Fitting an antibody to a Pseudomonas bacteriocin

A lysine sits on one helix of our target, a long, positively charged side chain among greasy neighbours. The target is a lipid II-degrading bacteriocin from Pseudomonas, or possibly one domain of it, and our binder is an antibody Fv. Nothing here was measured: the structures were predicted, and every outcome was inferred from them.

Target sequence: MTDTHNLNYETLTTELSGGTFSPIKAFAHYLWGNGERLRVNINNIGLNVSANELPLLASSIASTREAGTYYLSDPKIPYATINDSNVTGAYLGRITLKMEGNFTRDNAGSWVFDGVIKAYTDTYDFDASNRSTALELLTTAGRVFSGTHYEIDIFGEHKIRQSGTGFHPSP

Starting antibody: VH: QVQLQESGPGLVKPSQTLSLTCSFSGFSISTSLDLVGWIRQPSGKGLEWLAHIFFLDIKIYNPSLKSRLTISKDTSKNQVSLKITSVTAADTAVYFCARGNIFQDDKEDWGQGTLVTVSS VL: DIQMTQSTSSLSASVGDRVTITCRASQDIGNVLSWYQQKPGKAVKLLIYYADKLASGVPSRFSGSGSGTDYTLTISSLQQEDFATYFCLQTFSYPWTFGQGTKLEIK

Folding the sequences together gives this model.
Amino acid sequence: MTDTHNLNYETLTTELSGGTFSPIKAFAHYLWGNGERLRVNINNIGLNVSANELPLLASSIASTREAGTYYLSDPKIPYATINDSNVTGAYLGRITLKMEGNFTRDNAGSWVFDGVIKAYTDTYDFDASNRSTALELLTTAGRVFSGTHYEIDIFGEHKIRQSGTGFHPSP
Amino acid sequence: QVQLQESGPGLVKPSQTLSLTCSFSGFSISTSLDLVGWIRQPSGKGLEWLAHIFFLDIKIYNPSLKSRLTISKDTSKNQVSLKITSVTAADTAVYFCARGNIFQDDKEDWGQGTLVTVSS
Amino acid sequence: DIQMTQSTSSLSASVGDRVTITCRASQDIGNVLSWYQQKPGKAVKLLIYYADKLASGVPSRFSGSGSGTDYTLTISSLQQEDFATYFCLQTFSYPWTFGQGTKLEIK
Repeated sequence: MTDTHNLNYETLTTELSGGTFSPIKAFAHYLWGNGERLRVNINNIGLNVSANELPLLASSIASTREAGTYYLSDPKIPYATINDSNVTGAYLGRITLKMEGNFTRDNAGSWVFDGVIKAYTDTYDFDASNRSTALELLTTAGRVFSGTHYEIDIFGEHKIRQSGTGFHPSP
Repeated sequence: QVQLQESGPGLVKPSQTLSLTCSFSGFSISTSLDLVGWIRQPSGKGLEWLAHIFFLDIKIYNPSLKSRLTISKDTSKNQVSLKITSVTAADTAVYFCARGNIFQDDKEDWGQGTLVTVSS
Repeated sequence: DIQMTQSTSSLSASVGDRVTITCRASQDIGNVLSWYQQKPGKAVKLLIYYADKLASGVPSRFSGSGSGTDYTLTISSLQQEDFATYFCLQTFSYPWTFGQGTKLEIK
């Protein structure tokens, strides 16, 4: 037996778990969370980044002709989370990624990239320009909500390993 | 104790509107952060999520059925309703309502279901 | 839409057996997967949420595991009352989608 309208919001959420409840938890936190920081594991947001969405990797595939191992480091990769998930896009929107790892090309023209992706802290704001489907429906209906912006720490590492041949970044 | 009870017409003719009601006891939907959803199961088949509604009247519909579905709350009656327009035999199913708390993920309550048959 | 596949539609086992039921997603669902038990004439019951967390009041013989696209429900020592149909559900993305179900029959 649970009557949830009496629950103390502040004791129930410091971390988002991903999935369809996260946009609504993020919105409720905007209303009642007093600007406190939330966190989400980068591996729970459905990140599915392809080589052509990683500019430095894509350019390395296209232009690195000599066999060898090359360290790649890209500290600023704009990324729209809606590319992978409408749900994640609803509370993270556009984020900034960073990537580092080793690009190896062999004498036969095959390549491997072995690296990690991390994300910078994101700011949650309730904004009509947000591309989230659920939250856009709320703002399109003309409803105005008074709340407090806050940061979401996207913690952890997302390991990627990609490979291919030739000079095209996609499989 | 939280209890959910579906109520529906039993038999509906094709092209008509099917109306379903979920009544709650043991909690109030007027101040709840719960979500309430509708799921259906055709005979001998799997479950299909239809829609849900939660605080601030936020509504989400299954896109394949969205043009025919309307979910709503009636807080004065402590009820959630679902309407399905233009029904066909494909809408024959047992219809369940279910309640979950987005902040207490370990608990869900389902009704026992109500059979709706679409037949001439 | 994310498709959830339970490749086994029916499974027979004896009381005391260890039983596994599998569910595969058509894409990575970030461990946002639930398992449900359905018995004829009874309300559907949540067993497992977020892939491996046991729901309130569920016996400890039930456990979940998996990640990415592949998930498993395990019953460590099957009981007579465990005869039921078992469904997985992903709630990572809309629309929410269920597996087709696996009917567990006790020999």

HC and LC mark the antibody's heavy and light chains, and residues without either label belong to the target. Numbering runs sequentially along each chain. Our lysine is Lys25, and at the outset it formed a salt bridge with HC Asp105. The heavy chain covered nearby Phe21 and Ile24, while the light chain met the loop around Thr20. Each mutant was made from the current lead and compared with it.

1. Now, when it came to LC p.Ser93Asp, predicted binding got better. In CDR-L3, the serine had only grazed Thr20 and Val87. The aspartate settled against Val87, and LC Gly30 gained a backbone hydrogen bond to Asn44. Perhaps the carboxylate suited this partly polar edge of the site and helped seat the light chain. This mutant became the current lead.

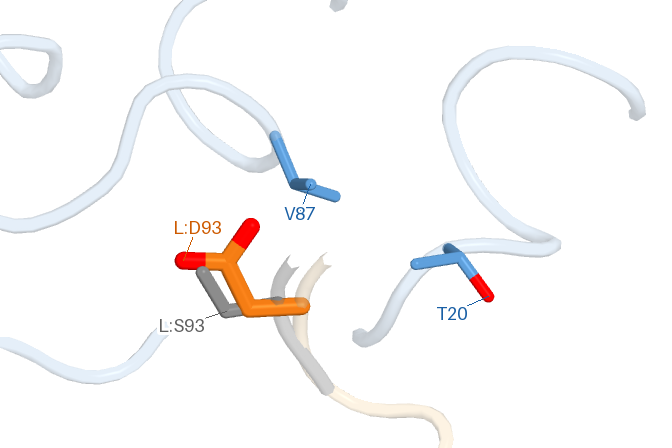
LC p.Ser93Asp with Thr20 and Val87, showing the old side chain in gray, the new one in orange and target residues in blue. Throughout, dashed lines are the polar contacts of just the one model drawn; some don't hold up in repeat predictions, and the text doesn't count them.

2. The modelled interface for HC p.Thr31Asn + LC p.Asp93Ser was likely worse than the current lead's. In CDR-H1, a backbone hydrogen bond to Asn8 disappeared. The restored serine gave up Val87, and its neighbour LC Phe92 lost Ile45 and Ser85. Undoing the first mutation probably contributed, but both chains lost contacts, and neither change was kept.

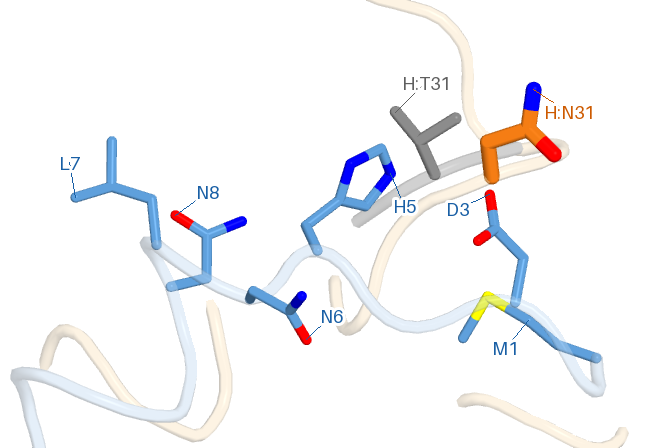
HC p.Thr31Asn with Asn6, Leu7 and Asn8.

3. In silico, HC p.Ile58Leu lowered affinity. The CDR-H2 isoleucine had rested on both Phe27 and Leu138, whereas leucine held only Phe27, and gains elsewhere did not compensate. These two side chains differ only in where they branch, so this hydrophobic patch seemed to care about shape. Isoleucine stayed.

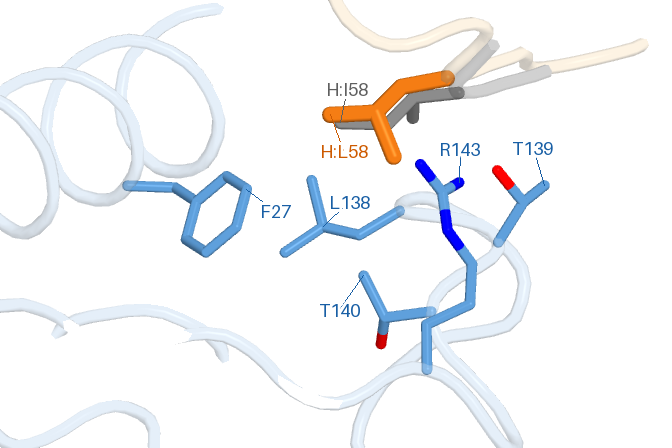
HC p.Ile58Leu with Phe27 and Leu138.

4. The HC p.Ile58His mutation severely compromised predicted affinity. Histidine did the reverse of leucine, keeping Leu138 and losing Phe27. The antibody also shifted, and CDR-H1 let go of Asn8 and Tyr9. A flat, polar ring was presumably an even poorer fit for the patch, and it was dropped.

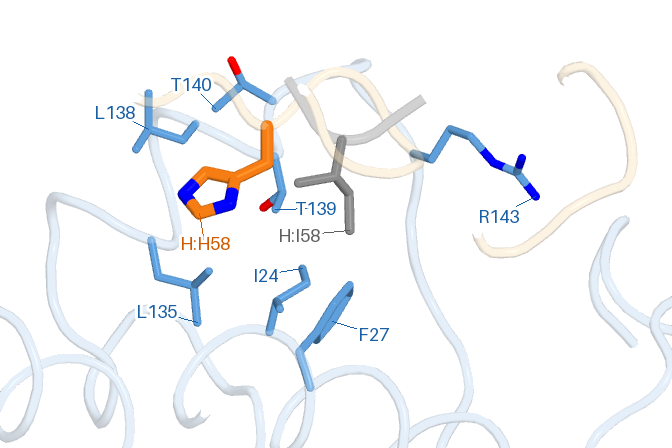
HC p.Ile58His with Ile24, Phe27 and Leu138.

5. With HC p.Ile60Asp + HC p.Ile102Val in place, the model appeared to outbind the current lead. HC Ile60 had only brushed Leu137 and Leu138, and the aspartate made no lasting contact. In CDR-H3, the smaller valine kept Ile24 but lost Phe21 and a backbone hydrogen bond to Lys25. Those losses hardly explain an improvement. Elsewhere, though, HC Phe103 picked up Leu12, and LC Asp93 found a hydrogen bond to Ser85. Both mutations went forward, with neither able to claim the credit alone.

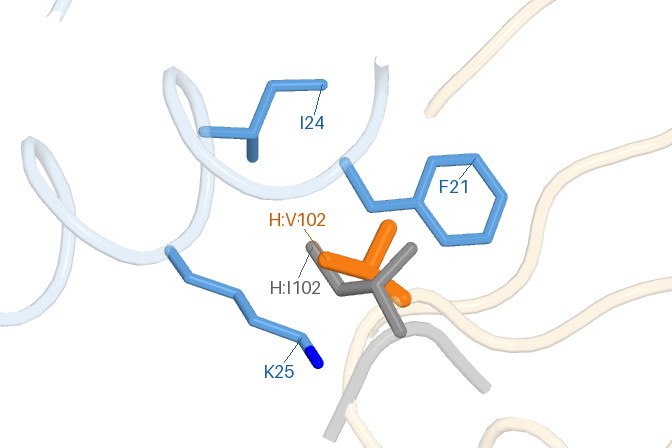
HC p.Ile102Val with Phe21, Ile24 and Lys25.

6. Here was the call for HC p.Asp105Leu + LC p.Tyr94Lys: predicted binding was sharply down. The aspartate had paired with Lys25, and the tyrosine had lain against Thr20 and Val87. No reliable complex emerged, so we had no new contacts to inspect. Leucine cannot form a salt bridge and lysine lacks a ring to pack with, so either could have been responsible. The lead stood.

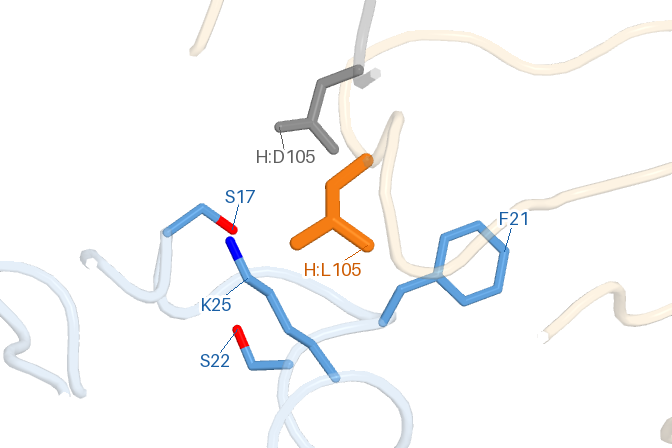
HC p.Asp105Leu with Phe21, Ser22 and Lys25.

7. When it came to HC p.Ser32Asp + LC p.Gly30Ser, modelled binding got worse. HC position 32 held no steady contact in either form. In CDR-L1, serine traded the glycine's hydrogen bond with Asn44 for one to the backbone of Asn43, while leaning on Asn44. Meanwhile LC Val32 lost Gly18, and LC Phe92 lost Ile45 and Ser85. Even a small side chain may have crowded this corner. We left both behind.

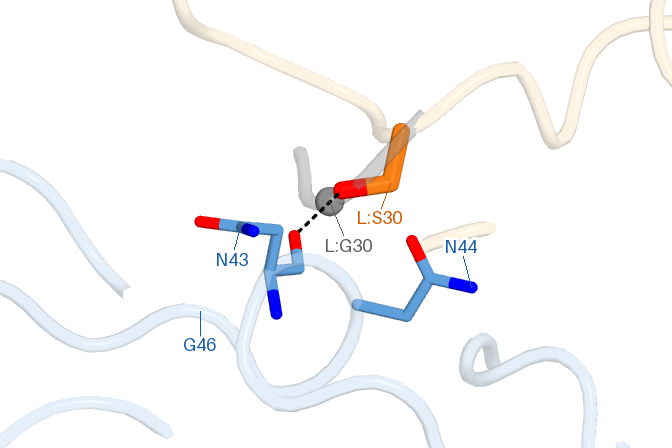
LC p.Gly30Ser with Asn43, Asn44 and Gly46.

8. The computed interface for LC p.Phe92Ser was likely far worse than the current lead's. The ring had spread across Ile45, Gly46 and Ser85, while serine merely skimmed Asn86 and Val87. The antibody moved, and its light chain lost contacts with Asn44, Gly18 and Ser17. Because this was a single mutation, it made a good case for the ring as an anchor. Phenylalanine remained.

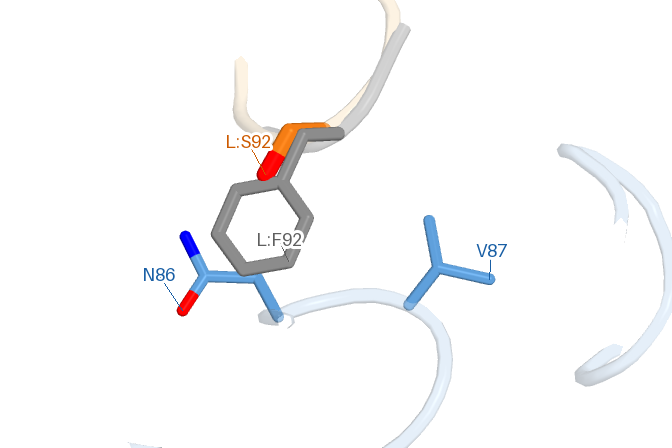
LC p.Phe92Ser with Asn86 and Val87, the old binder laid onto the new pose.

9. In silico, HC p.Ser32Gln + HC p.Phe103Met reduced affinity. Once again, HC position 32 found no steady partner. The CDR-H3 phenylalanine had covered Leu12, Lys25 and Ala28, but methionine went to Tyr9 and Thr13 instead, and the bond from LC Asp93 to Ser85 was lost. A broad ring may suit that helical surface better than a flexible chain. The pair was discarded.

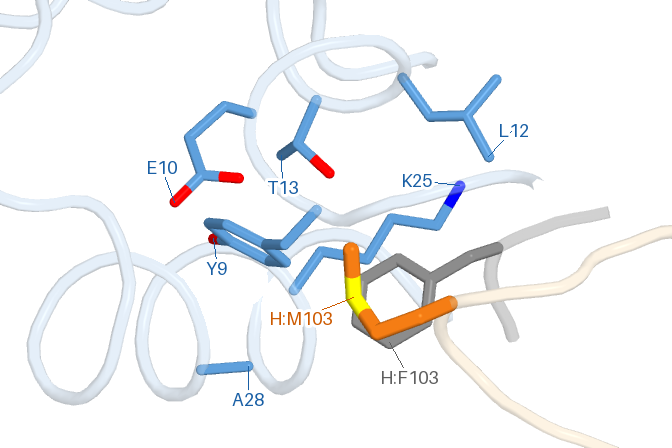
HC p.Phe103Met with Tyr9, Leu12, Thr13, Lys25 and Ala28.

10. The HC p.Leu56Met + HC p.Asp105Ser mutations badly compromised predicted affinity. The leucine had been only lightly in touch with Leu138 and Arg143, whereas the aspartate had supplied the salt bridge to Lys25. Again there was no trustworthy pose, and the lead was unchanged. This second loss of the negative charge cast suspicion on the missing bridge, although each time another mutation came along.

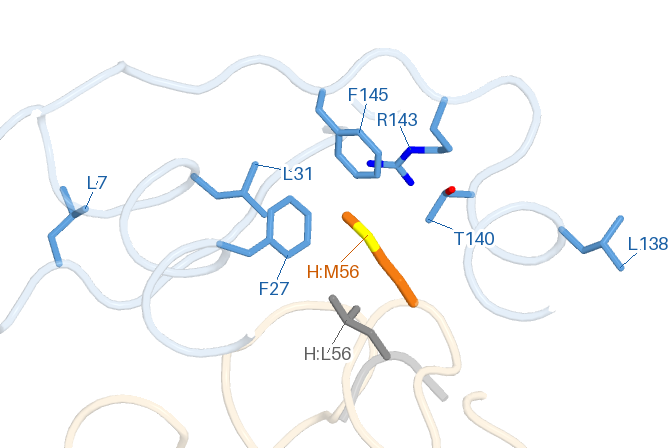
HC p.Leu56Met with Leu138, Arg143 and Phe145.

11. With HC p.Val102Arg + LC p.Tyr94Ser in place, the antibody was predicted to underperform the current lead by a wide margin. Valine had sat on Ile24, and tyrosine on Thr20 and Val87. This mutant could not be placed with confidence either. Arginine would bring bulk and positive charge close to Lys25, and serine would remove a packing surface. Both are plausible causes, and both were set aside.

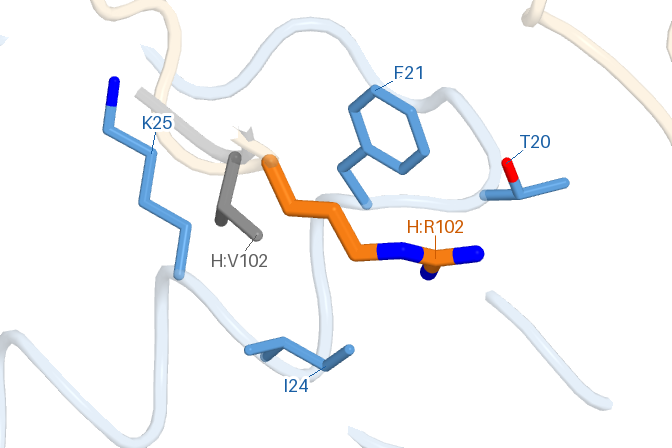
HC p.Val102Arg with Phe21, Ile24 and Lys25.

12. The call for LC p.Phe92Ala + LC p.Asp93Ser was that computed binding was steeply down. Like serine before it, alanine abandoned Ile45, Gly46 and Ser85. The serine at LC position 93 bonded to Asn86 in place of Ser85. The whole antibody shifted, and even the Lys25 salt bridge broke. Given mutant 8, losing the ring may have been enough. The lead stayed.

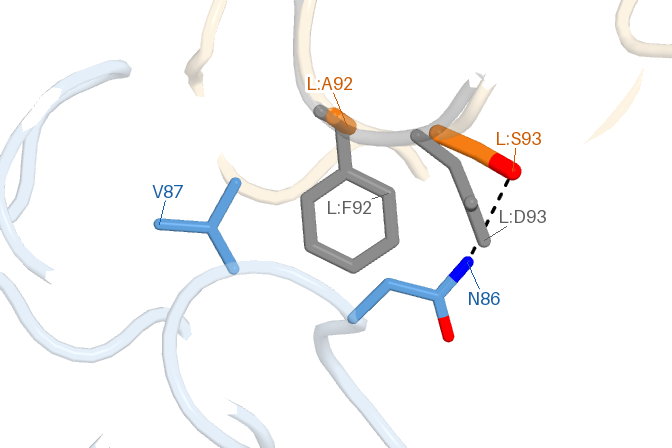
LC p.Phe92Ala + LC p.Asp93Ser with Asn86 and Val87, the old binder laid onto the new pose.

13. Now, for HC p.Ser30Asn, predicted binding stayed about where it was. Serine had grazed Asn6, and asparagine grazed Leu7. One small polar residue apparently served as well as another on this fringe of CDR-H1, and the mutation was not adopted.

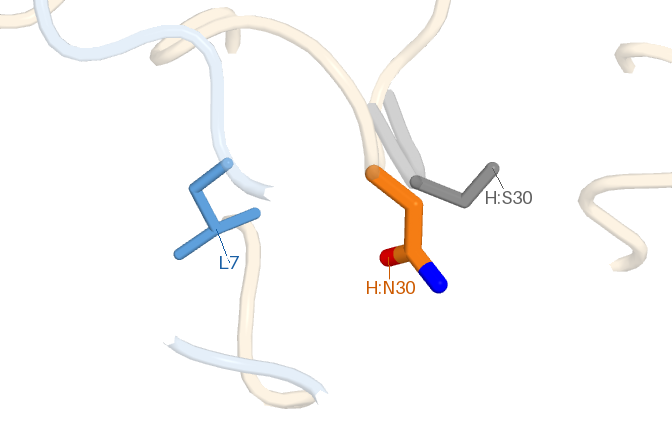
HC p.Ser30Asn with Leu7.

14. The modelled interface for LC p.Gly30Leu + LC p.Asp93Gln was likely much worse than the current lead's. Leucine rested on Asn44 without the glycine's hydrogen bond, and glutamine lost the bond to Ser85, only brushing Thr20. The pose changed, and LC Phe92 came off Ile45 and Gly46. Two larger side chains may have pried the light chain from its seat. Neither was retained.

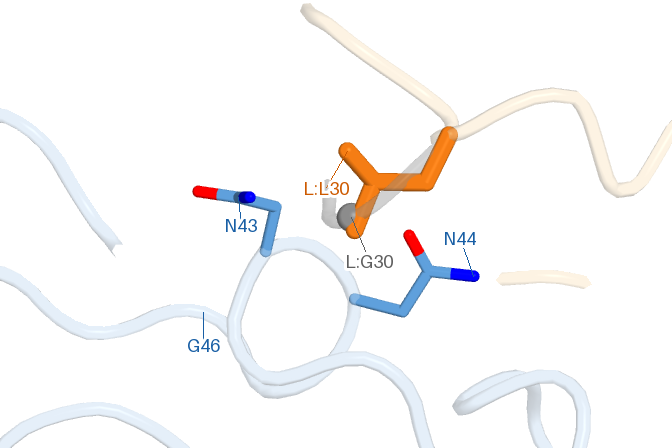
LC p.Gly30Leu with Asn43, Asn44 and Gly46.

15. In silico, HC p.Phe54Met + LC p.Asp93Ser lowered affinity a great deal. The CDR-H2 ring had pressed on Phe21 and Ile24, which methionine scarcely reached. Serine forfeited the Ser85 bond, and LC Phe92 again lost Ile45 and Ser85. Loosening both chains at once probably explained the size of the drop, and the lead held.

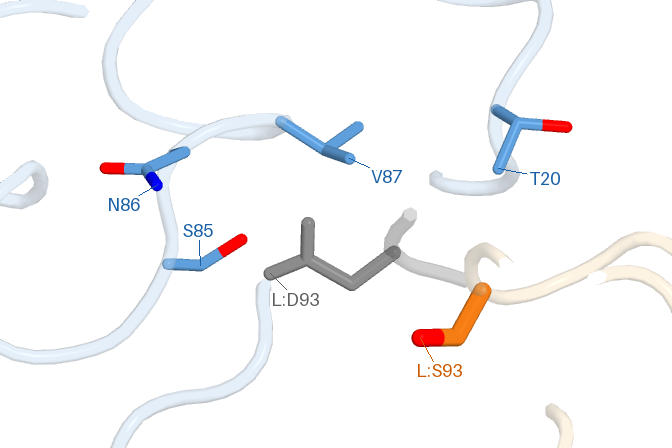
LC p.Asp93Ser with Thr20, Ser85 and Val87.

16. The HC p.Ser32Gly + LC p.Asp93Ser mutations compromised expected affinity. Glycine, like the serine it replaced, had no steady contact. The Ser85 bond vanished, the antibody shifted, LC Phe92 left Ile45, and HC Phe103 left Lys25. The recurring light-chain losses suggested that LC Asp93 helped position its neighbour, though a more flexible CDR-H1 could also have mattered. We kept the lead.

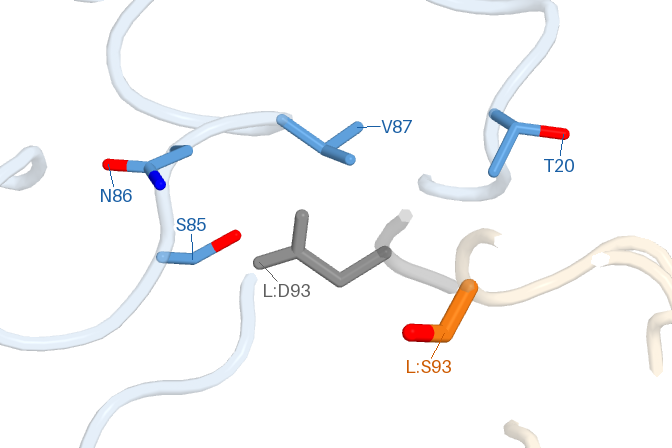
LC p.Asp93Ser with Thr20, Ser85, Asn86 and Val87.

17. With HC p.Leu56Phe + LC p.Thr91Asn in place, the modelled antibody appeared to outbind the current lead. Phenylalanine lay against Leu138, which leucine had only brushed. In CDR-L3, asparagine preserved both of the threonine's backbone-mediated hydrogen bonds with Thr20. Fuller hydrophobic packing is the visible explanation, but neither mutation was tested alone. Both were carried forward.

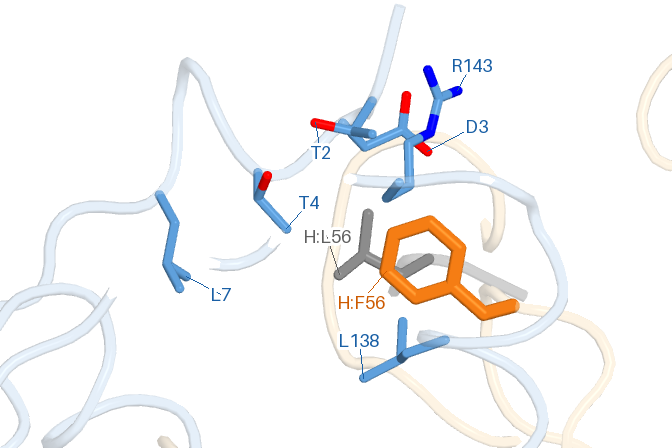
HC p.Leu56Phe with Leu7, Leu138 and Arg143.

That last mutant was the best overall, with a confidently modelled interface and predicted binding far better than the starting antibody's. It carried HC p.Leu56Phe + HC p.Ile60Asp + HC p.Ile102Val + LC p.Thr91Asn + LC p.Ser93Asp.

Final antibody: VH: QVQLQESGPGLVKPSQTLSLTCSFSGFSISTSLDLVGWIRQPSGKGLEWLAHIFFFDIKDYNPSLKSRLTISKDTSKNQVSLKITSVTAADTAVYFCARGNVFQDDKEDWGQGTLVTVSS VL: DIQMTQSTSSLSASVGDRVTITCRASQDIGNVLSWYQQKPGKAVKLLIYYADKLASGVPSRFSGSGSGTDYTLTISSLQQEDFATYFCLQNFDYPWTFGQGTKLEIK

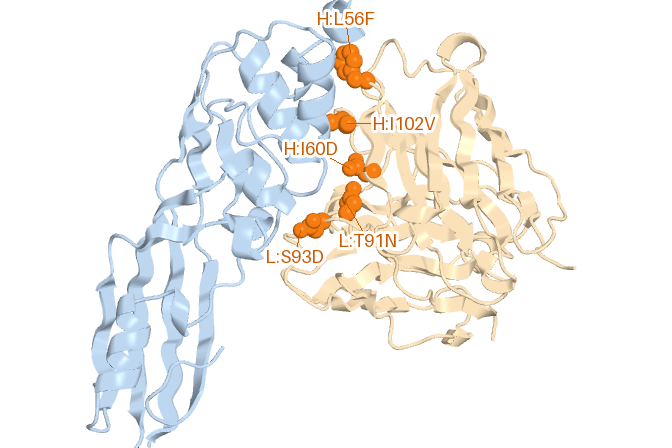
The whole final complex, with the target in pale blue, the binder in pale orange and the side chains that differ from the start as orange spheres.

So what does this target want? On the heavy chain, the predictions favor hydrophobic cover for its helices: HC Phe54 and compact HC Val102 on Phe21 and Ile24, HC Phe103 on Lys25, and HC Phe56 and Ile58 around Leu138. They also favor keeping the negative charge of HC Asp105 opposite our lysine.

On the light chain, they favor the ring of LC Phe92 over Ile45, Gly46 and Ser85, with LC Asp93 beside it bonding to Ser85. LC Tyr94 covers Thr20 and Val87, LC Asn91 and Trp96 hydrogen-bond to Thr20, and LC Gly30 allows a close approach to Asn44.

The clearest predicted warnings, from single mutations, are against shrinking LC Phe92, reshaping HC Ile58 or going back to serine at LC position 93. Paired mutations argue more tentatively against neutralizing HC Asp105, putting arginine near Lys25, adding a side chain at LC Gly30 or giving up the rings of HC Phe54, HC Phe103 and LC Tyr94.